The target was an HMA domain-containing protein from Alphaproteobacteria.

Target sequence: MTKFSVPQMSCGHCKSSIEKAVASVDADAVVDVDLTSREVSVRSFSNTGMLIEAMKSAGYEAHVLS

Starting antibody Fv, numbered sequentially along each chain: VH: QVQLQESGPGLVKPSETLSLTCTVSGGSISSINYWWGWIRQPPGKGLEWIGSIFYMGTTRYNPSLKSRVTISVDTSKNQFSLKMNSMTAADTAVYYCARLSKIIRGGGNRIALAYIDYWGQGTLVTVSS VL: QSALTQPPSVSGAPGQRVAISCTGSSAFNEDGFSAHWYQQLPRTAPKLLIYGENNRPSGVPDRFSGSQSGTSASLVITGLQPEDEADYFCQSWLYNSRIVVFGTGTKVTVL

Backbone model:
Amino acid sequence: MTKFSVPQMSCGHCKSSIEKAVASVDADAVVDVDLTSREVSVRSFSNTGMLIEAMKSAGYEAHVLS
Amino acid sequence: QVQLQESGPGLVKPSETLSLTCTVSGGSISSINYWWGWIRQPPGKGLEWIGSIFYMGTTRYNPSLKSRVTISVDTSKNQFSLKMNSMTAADTAVYYCARLSKIIRGGGNRIALAYIDYWGQGTLVTVSS
Amino acid sequence: QSALTQPPSVSGAPGQRVAISCTGSSAFNEDGFSAHWYQQLPRTAPKLLIYGENNRPSGVPDRFSGSQSGTSASLVITGLQPEDEADYFCQSWLYNSRIVVFGTGTKVTVL
């Protein structure tokens, strides 16, 4: 499971947008969004670069934390 | 509470196409948390997964059936459907629609694993002249 | 083509413990293996009994439990009741091919 910092994420609408962006790349992905810490955890068949690009295309810069 | 209801003909002639629809109520088919599946059970026998669909359109099929199966989704009607071509007597079974949920397995390299949390009632489809 | 093998039947007297094995073939990867269990009463649809190794949905008695090790799993029924007489199916998922696989099924008989 890869964790991302998503500093632009502040609301429930942001959560939904990020979840849909990841799901469009990998329908089997599991996404956990922490709005307080502005972190997103993803388990996916897709590599980290594809996940970052998906979130970026939805308007959210993402940076790998681990 | 989510409910799933199969609809379609109970009798199909050999070589013809089976068409079944599953209507979802008490919840939305348009959810990133679920896949929507078809399973069958010949009388007195075990369960066989036919295939599944994600509401955005991605499909997965049992390789033994893939050449003659199409699963589709209509989010505006909250429904998903099964078409199976070239039916034979061996395809006589109870057909179930199902909602597949995900779970993360513990540990470092966790994987989402699909399980069925809701089943339809099932509909018997007989293939006979 | 089931890659999950179960004994065809098991039996026990009321109050006893029975266990149902579910053995995965070499097609399963240990990291991707998780067994789910369904109970099917006569002439009814299957019902989720245990998911994700040992999680019980609301309404499932705590006398039902699951465990797994490697690519094998077990469903245990303690305090066996007459209403537990049913077919039981394990189910898992082949990670690399993304195929849902059901076990061969086990009939539980209460003596």

All structures and binding effects reported here were computed, not measured in a laboratory.

## Step 1

With glutamine in place of heavy-chain Arg60, alanine in place of heavy-chain Ile111 and histidine in place of light-chain Tyr95, the design was predicted to bind more loosely than its parent, the starting antibody. Arg60 had formed a salt bridge with target Asp28, Tyr95 had rested against target Phe45, and Ile111 had only grazed target Arg43. The variant could not be placed reliably, leaving the cause uncertain, and it was dropped.

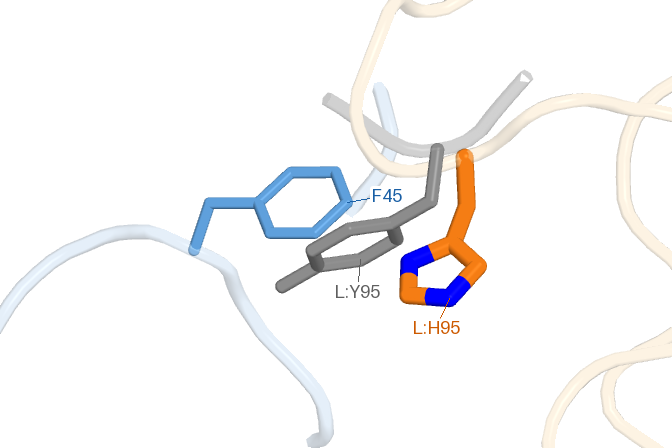
Histidine in place of light-chain Tyr95 near target Phe45, with the old side chain gray, the new one orange and target residues blue. Only one of the repeated predictions is pictured each time, with dashes for its possible hydrogen bonds; some don't hold up in repeat predictions, and the text doesn't count them.

## Step 2

After tyrosine was put in place of Lys102, valine in place of Ile104 and glutamate in place of Gly107, all in heavy-chain CDR-H3, predicted binding fell sharply. Lys102 had hydrogen-bonded to the backbone of target Ala27 and Ala29 and lain against Asp28, while Ile104 had covered target Val30. No dependable pose emerged. Removing positive charge and adding negative charge may have suited the acidic Asp28 region poorly. The parent was kept.

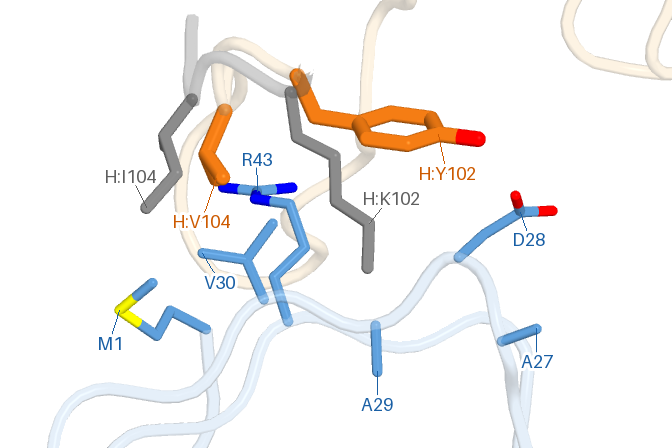
Tyrosine and valine in place of heavy-chain Lys102 and Ile104, overlaid on the parent's pose near target Ala27, Asp28, Ala29 and Val30.

## Step 3

According to the model, aspartate in place of heavy-chain Asn109 likely had little effect on binding. A marginal contact with target Arg43 became a backbone hydrogen bond, but the new carboxylate formed no salt bridge. The replacement was not retained.

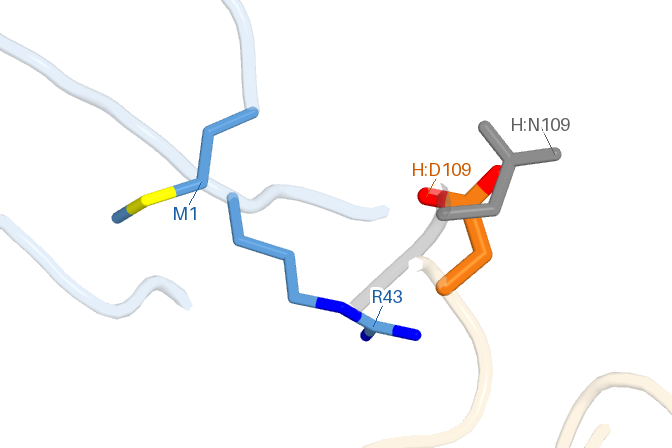
Aspartate in place of heavy-chain Asn109, with target Met1 and Arg43.

## Step 4

For the variant with glycine in place of heavy-chain Lys102, aspartate in place of heavy-chain Asn109 and histidine in place of light-chain Tyr95, computed affinity decreased greatly. Its pose was unresolved, and it was discarded. Because Asp109 alone had been neutral, the likelier causes were the loss of Lys102's hydrogen bonds to the target backbone or the smaller ring facing target Phe45.

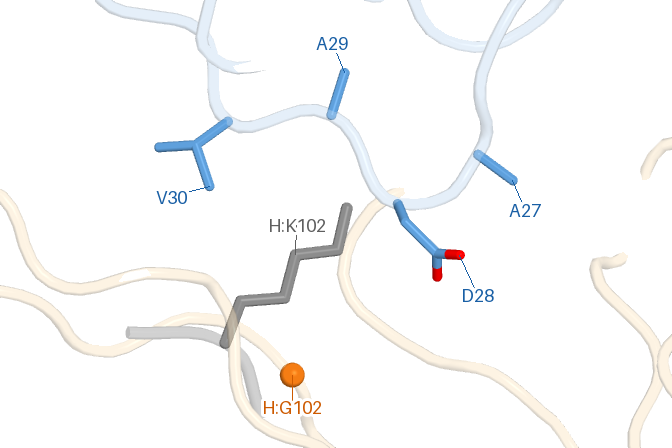
Glycine in place of heavy-chain Lys102, with target Ala27, Asp28, Ala29 and Val30.

## Step 5

The next replacements were tyrosine in place of heavy-chain Asn109, histidine in place of light-chain Trp93 and isoleucine in place of light-chain Arg98. The predicted outcome was a steep decline in binding. Trp93 and Arg98, in CDR-L3, had both contacted target Asp28 and Phe45. Isoleucine could not reproduce arginine's salt bridge to Asp28, which possibly contributed, although the new contacts could not be established. The parent stood.

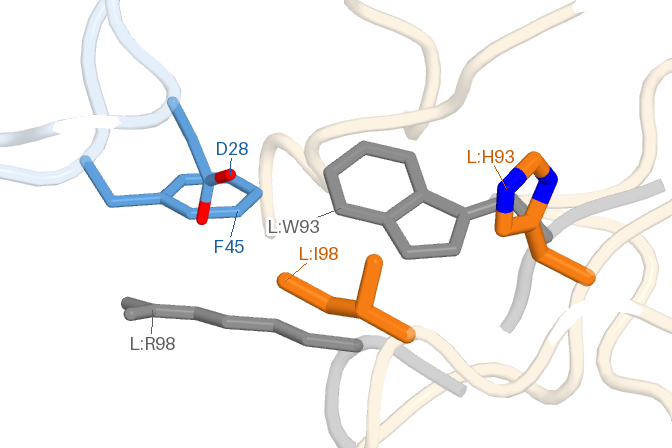
Isoleucine and histidine in place of light-chain Arg98 and Trp93, with target Asp28 and Phe45.

## Step 6

The variant with proline in place of heavy-chain Arg110 was no different from the parent in predicted binding. Both residues merely brushed target Arg43, suggesting that the arginine contributed little in this pose. Proline was not adopted.

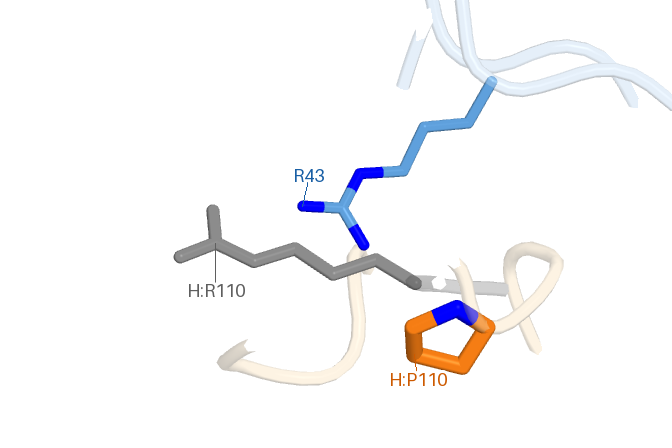
Proline in place of heavy-chain Arg110, with target Arg43.

## Step 7

With tryptophan in place of heavy-chain Arg110, leucine in place of light-chain Tyr95 and tryptophan in place of light-chain Arg98, the design was expected to bind more loosely. The combination removed an aromatic partner of target Phe45 and a salt bridge to target Asp28. Without a trustworthy pose, no single replacement could be blamed, and none was kept.

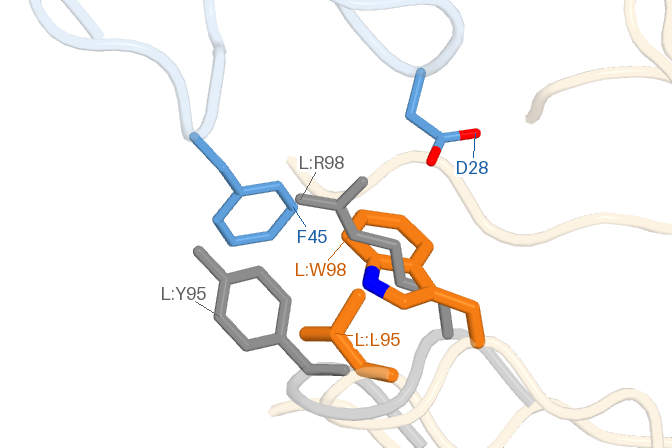
Tryptophan and leucine in place of light-chain Arg98 and Tyr95, with target Asp28 and Phe45.

## Step 8

After valine was put in place of heavy-chain Phe54, leucine in place of heavy-chain Asn109 and asparagine in place of light-chain Tyr95, modelled binding was reduced. Phe54, in CDR-H2, had covered target Ala23 and Ala27. Such small residues leave a shallow nonpolar surface that valine may have been too short to reach, and the ring against target Phe45 was also gone. The pose was uncertain, and the parent remained.

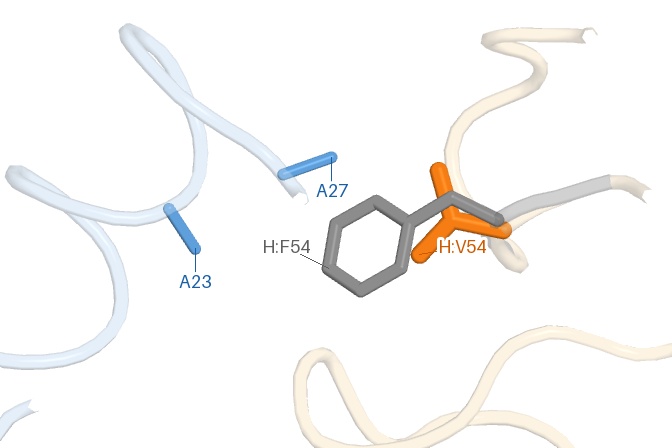
Valine in place of heavy-chain Phe54, overlaid on the parent's pose near target Ala23 and Ala27.

## Step 9

The model indicated that lysine in place of heavy-chain Ala114 likely enhanced binding. This CDR-H3 alanine had made no consistent contact, whereas the long, positively charged lysine formed a salt bridge with target Asp28. That gain apparently outweighed the loss of heavy-chain Lys102's hydrogen bond to the backbone of target Ala27. The variant became the parent.

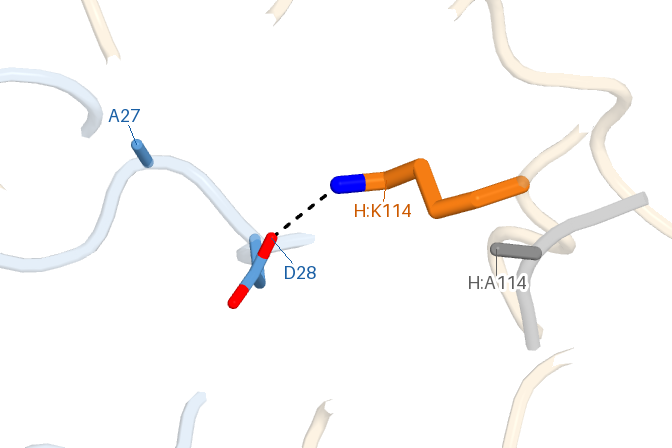
Lysine in place of heavy-chain Ala114, with target Ala27 and Asp28.

## Step 10

For the variant with aspartate in place of heavy-chain Met56, arginine in place of light-chain Trp93 and phenylalanine in place of light-chain Arg98, predicted affinity dropped far below the parent's. The original residues had lain against target Ser24, Asp28 and Phe45, respectively. Putting charges where methionine and tryptophan had supplied packing surface may have been costly, but no reliable pose showed this. The variant was set aside.

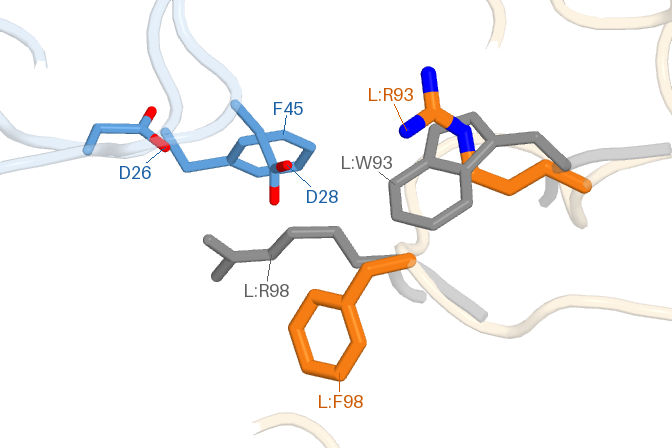
Arginine and phenylalanine in place of light-chain Trp93 and Arg98, overlaid on the parent's pose near target Asp26, Asp28 and Phe45.

## Step 11

The heavy chain next received lysine in place of Arg60, aspartate in place of Asn109 and lysine in place of Arg110. The computed outcome was an improvement in binding. Asp109 now lay against target Arg43 and formed a salt bridge with it, and heavy-chain Trp35 gained packing against target Asp28. Meanwhile, Lys60 lost Arg60's salt bridge to Asp28, and Lys110 kept contact with target Met1 but lost the bridge that Arg110 had by then formed with target Asp32.

The new charge pair plausibly helped, but Asp109 had been neutral alone in the starting antibody, so the credit belonged to the combination. All three replacements were carried forward.

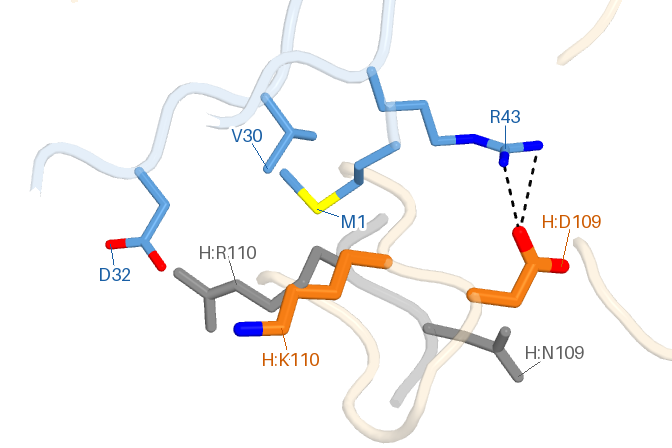
Lysine and aspartate in place of heavy-chain Arg110 and Asn109, with target Met1, Val30, Asp32 and Arg43.

## Step 12

The variant with methionine in place of heavy-chain Lys114 was a weaker predicted binder than the parent. The salt bridge to target Asp28 disappeared, as did heavy-chain Trp35's packing there. Heavy-chain Lys60 took up a bridge to Asp28 and light-chain Tyr95 reached target Arg43, evidently without compensating. Since methionine is similarly long but uncharged, the result pointed to charge as lysine's useful feature. Lys114 stayed.

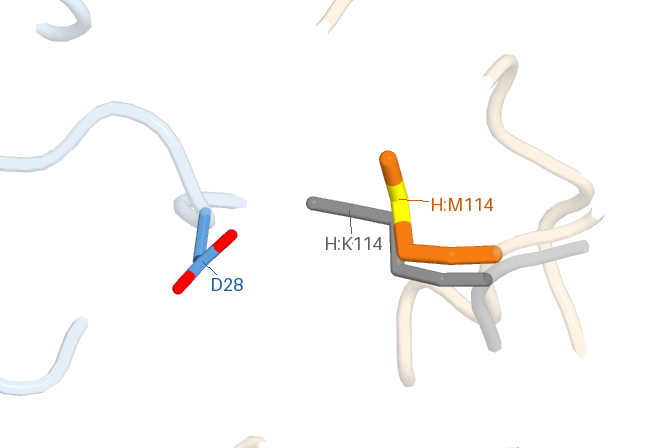
Methionine in place of heavy-chain Lys114, with target Asp28.

## Step 13

With asparagine in place of Ile32, tyrosine in place of Phe54 and leucine in place of Met56, all in the heavy chain, the design was predicted to bind much more loosely. Ile32, in CDR-H1, had spanned Glu19, Lys20 and Ala23 on a target helix, but Asn32 touched only Lys20. Leu56 kept target Ser24 and lost Lys20, while Tyr54 preserved the contacts with Ala23 and Ala27. Thinner nonpolar coverage of the helix was the probable cause, and the variant was rejected.

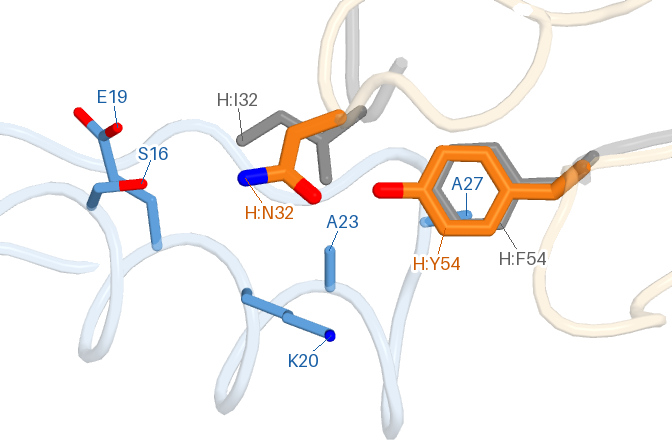
Asparagine and tyrosine in place of heavy-chain Ile32 and Phe54, with target Glu19, Lys20, Ala23 and Ala27.

## Step 14

After valine was put in place of Tyr95, serine in place of Asn96 and aspartate in place of Arg98, all in the light chain, predicted binding weakened. Val95 lost tyrosine's hydrogen bond to target Arg43 and its contact with Phe45, and Ser96 made no lasting contact. Arg98 had bridged target Asp26 and Asp28, whereas Asp98 brought a presumably repulsive negative charge close to Asp28. Heavy-chain Lys102 regained its hydrogen bond to target Ala27, but the parent was retained.

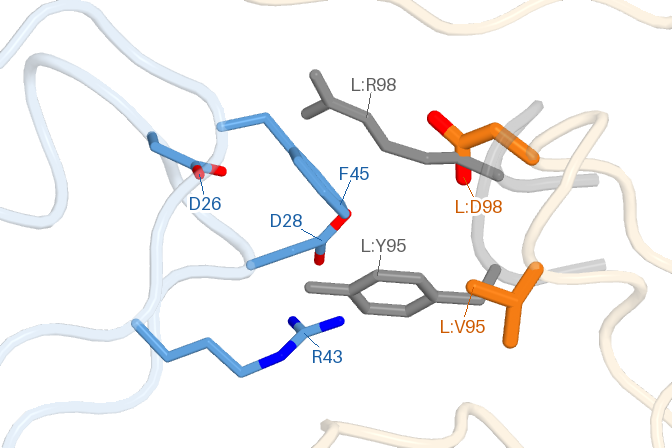
Aspartate and valine in place of light-chain Arg98 and Tyr95, with target Asp26, Asp28, Arg43 and Phe45.

## Step 15

According to the model, phenylalanine in place of heavy-chain Trp35 likely left binding about the same. The smaller ring still covered target Ala27 but lost the packing and hydrogen bond to Asp28, from which light-chain Trp93 also withdrew. The contacts did not explain why these losses cost so little. Trp35 was kept.

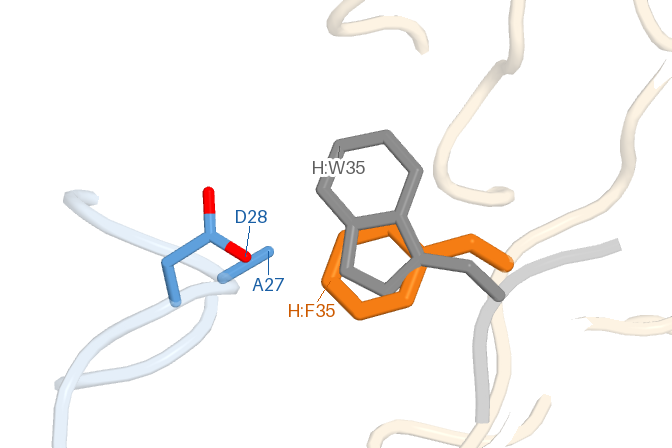
Phenylalanine in place of heavy-chain Trp35, with target Ala27 and Asp28.

## Step 16

For the variant with serine in place of heavy-chain Gly108, tyrosine in place of light-chain Asn96 and tryptophan in place of light-chain Arg98, computed affinity increased. Tyr96 packed against target Phe45, which asparagine had only skimmed. Trp98 gave up arginine's salt bridges and its Phe45 contact but hydrogen-bonded to target Asp28. Ser108, like the glycine, made no stable contact, while heavy-chain Lys110 gained target Val30.

Trp98 had also appeared in the unfavorable combination of step 7, which lacked Tyr95, Tyr96 and Lys114, so its value may have depended on those neighbors. The variant became the parent.

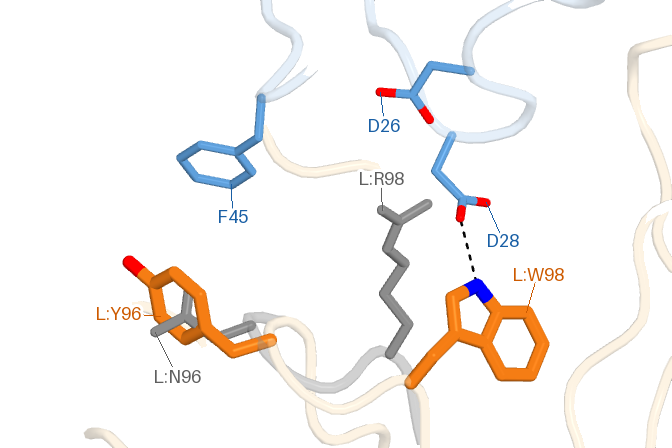
Tryptophan and tyrosine in place of light-chain Arg98 and Asn96, with target Asp26, Asp28 and Phe45.

## Step 17

The next replacement was tyrosine in place of light-chain Trp93, and the predicted outcome was a decline in binding. Both rings made only glancing contact with target Asp28, so the interface offered no explanation. Tryptophan may instead have supported the surrounding loops, and it was retained.

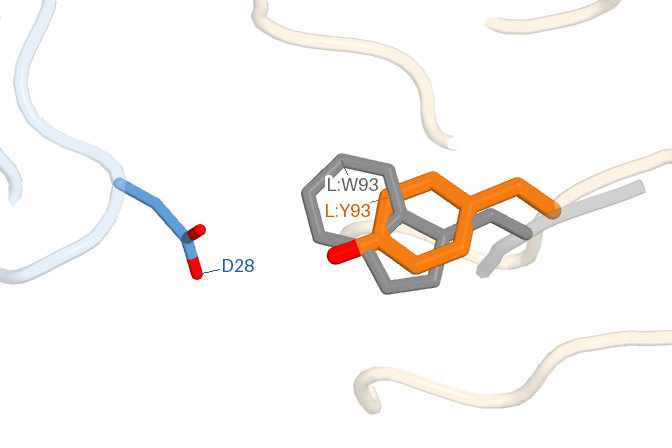
Tyrosine in place of light-chain Trp93, with target Asp28.

## What the predictions favored

The best design came from step 16 and was predicted to bind far better than the starting antibody, with a confidently modelled interface. It carried heavy-chain Lys60, Ser108, Asp109, Lys110 and Lys114, and light-chain Tyr96 and Trp98.

Final sequences: VH: QVQLQESGPGLVKPSETLSLTCTVSGGSISSINYWWGWIRQPPGKGLEWIGSIFYMGTTKYNPSLKSRVTISVDTSKNQFSLKMNSMTAADTAVYYCARLSKIIRGGSDKIALKYIDYWGQGTLVTVSS VL: QSALTQPPSVSGAPGQRVAISCTGSSAFNEDGFSAHWYQQLPRTAPKLLIYGENNRPSGVPDRFSGSQSGTSASLVITGLQPEDEADYFCQSWLYYSWIVVFGTGTKVTVL

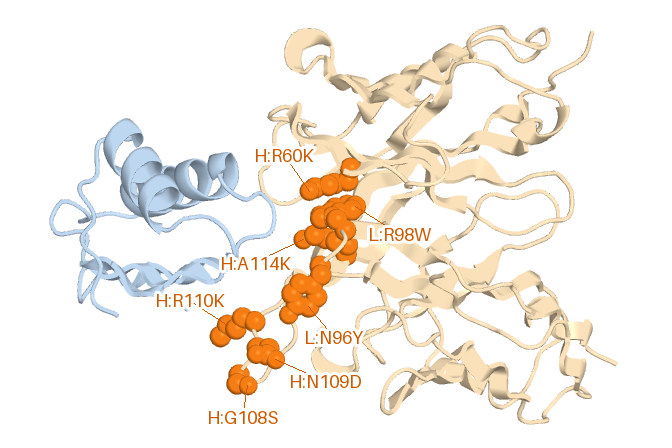
The final complex, with the target pale blue, the binder pale orange and side chains that differ from the start shown as orange spheres.

The predictions favored a positive charge at heavy-chain 114 facing target Asp28, the only beneficial replacement tested in isolation. Hydrogen-bond donors from heavy-chain Trp35 and light-chain Trp98 completed that site, although phenylalanine was tolerated at 35. The target surface from Glu19 to Ala27 appeared to suit the nonpolar side chains of heavy-chain Ile32, Phe54 and Met56, and target Phe45 suited aromatic rings at light-chain 95 and 96. Heavy-chain Ile104 and Lys110 covered target Val30, with Lys110 also making a backbone hydrogen bond to Arg43. The Asp109 salt bridge was not evident in the final interface.

The predictions argued against an uncharged residue at heavy-chain 114 and against tyrosine at light-chain 93. Less directly, because the evidence came from combined replacements, they disfavored negative charge near target Asp28, small or polar residues over the target helix, and the removal of heavy-chain Lys102 or light-chain Tyr95.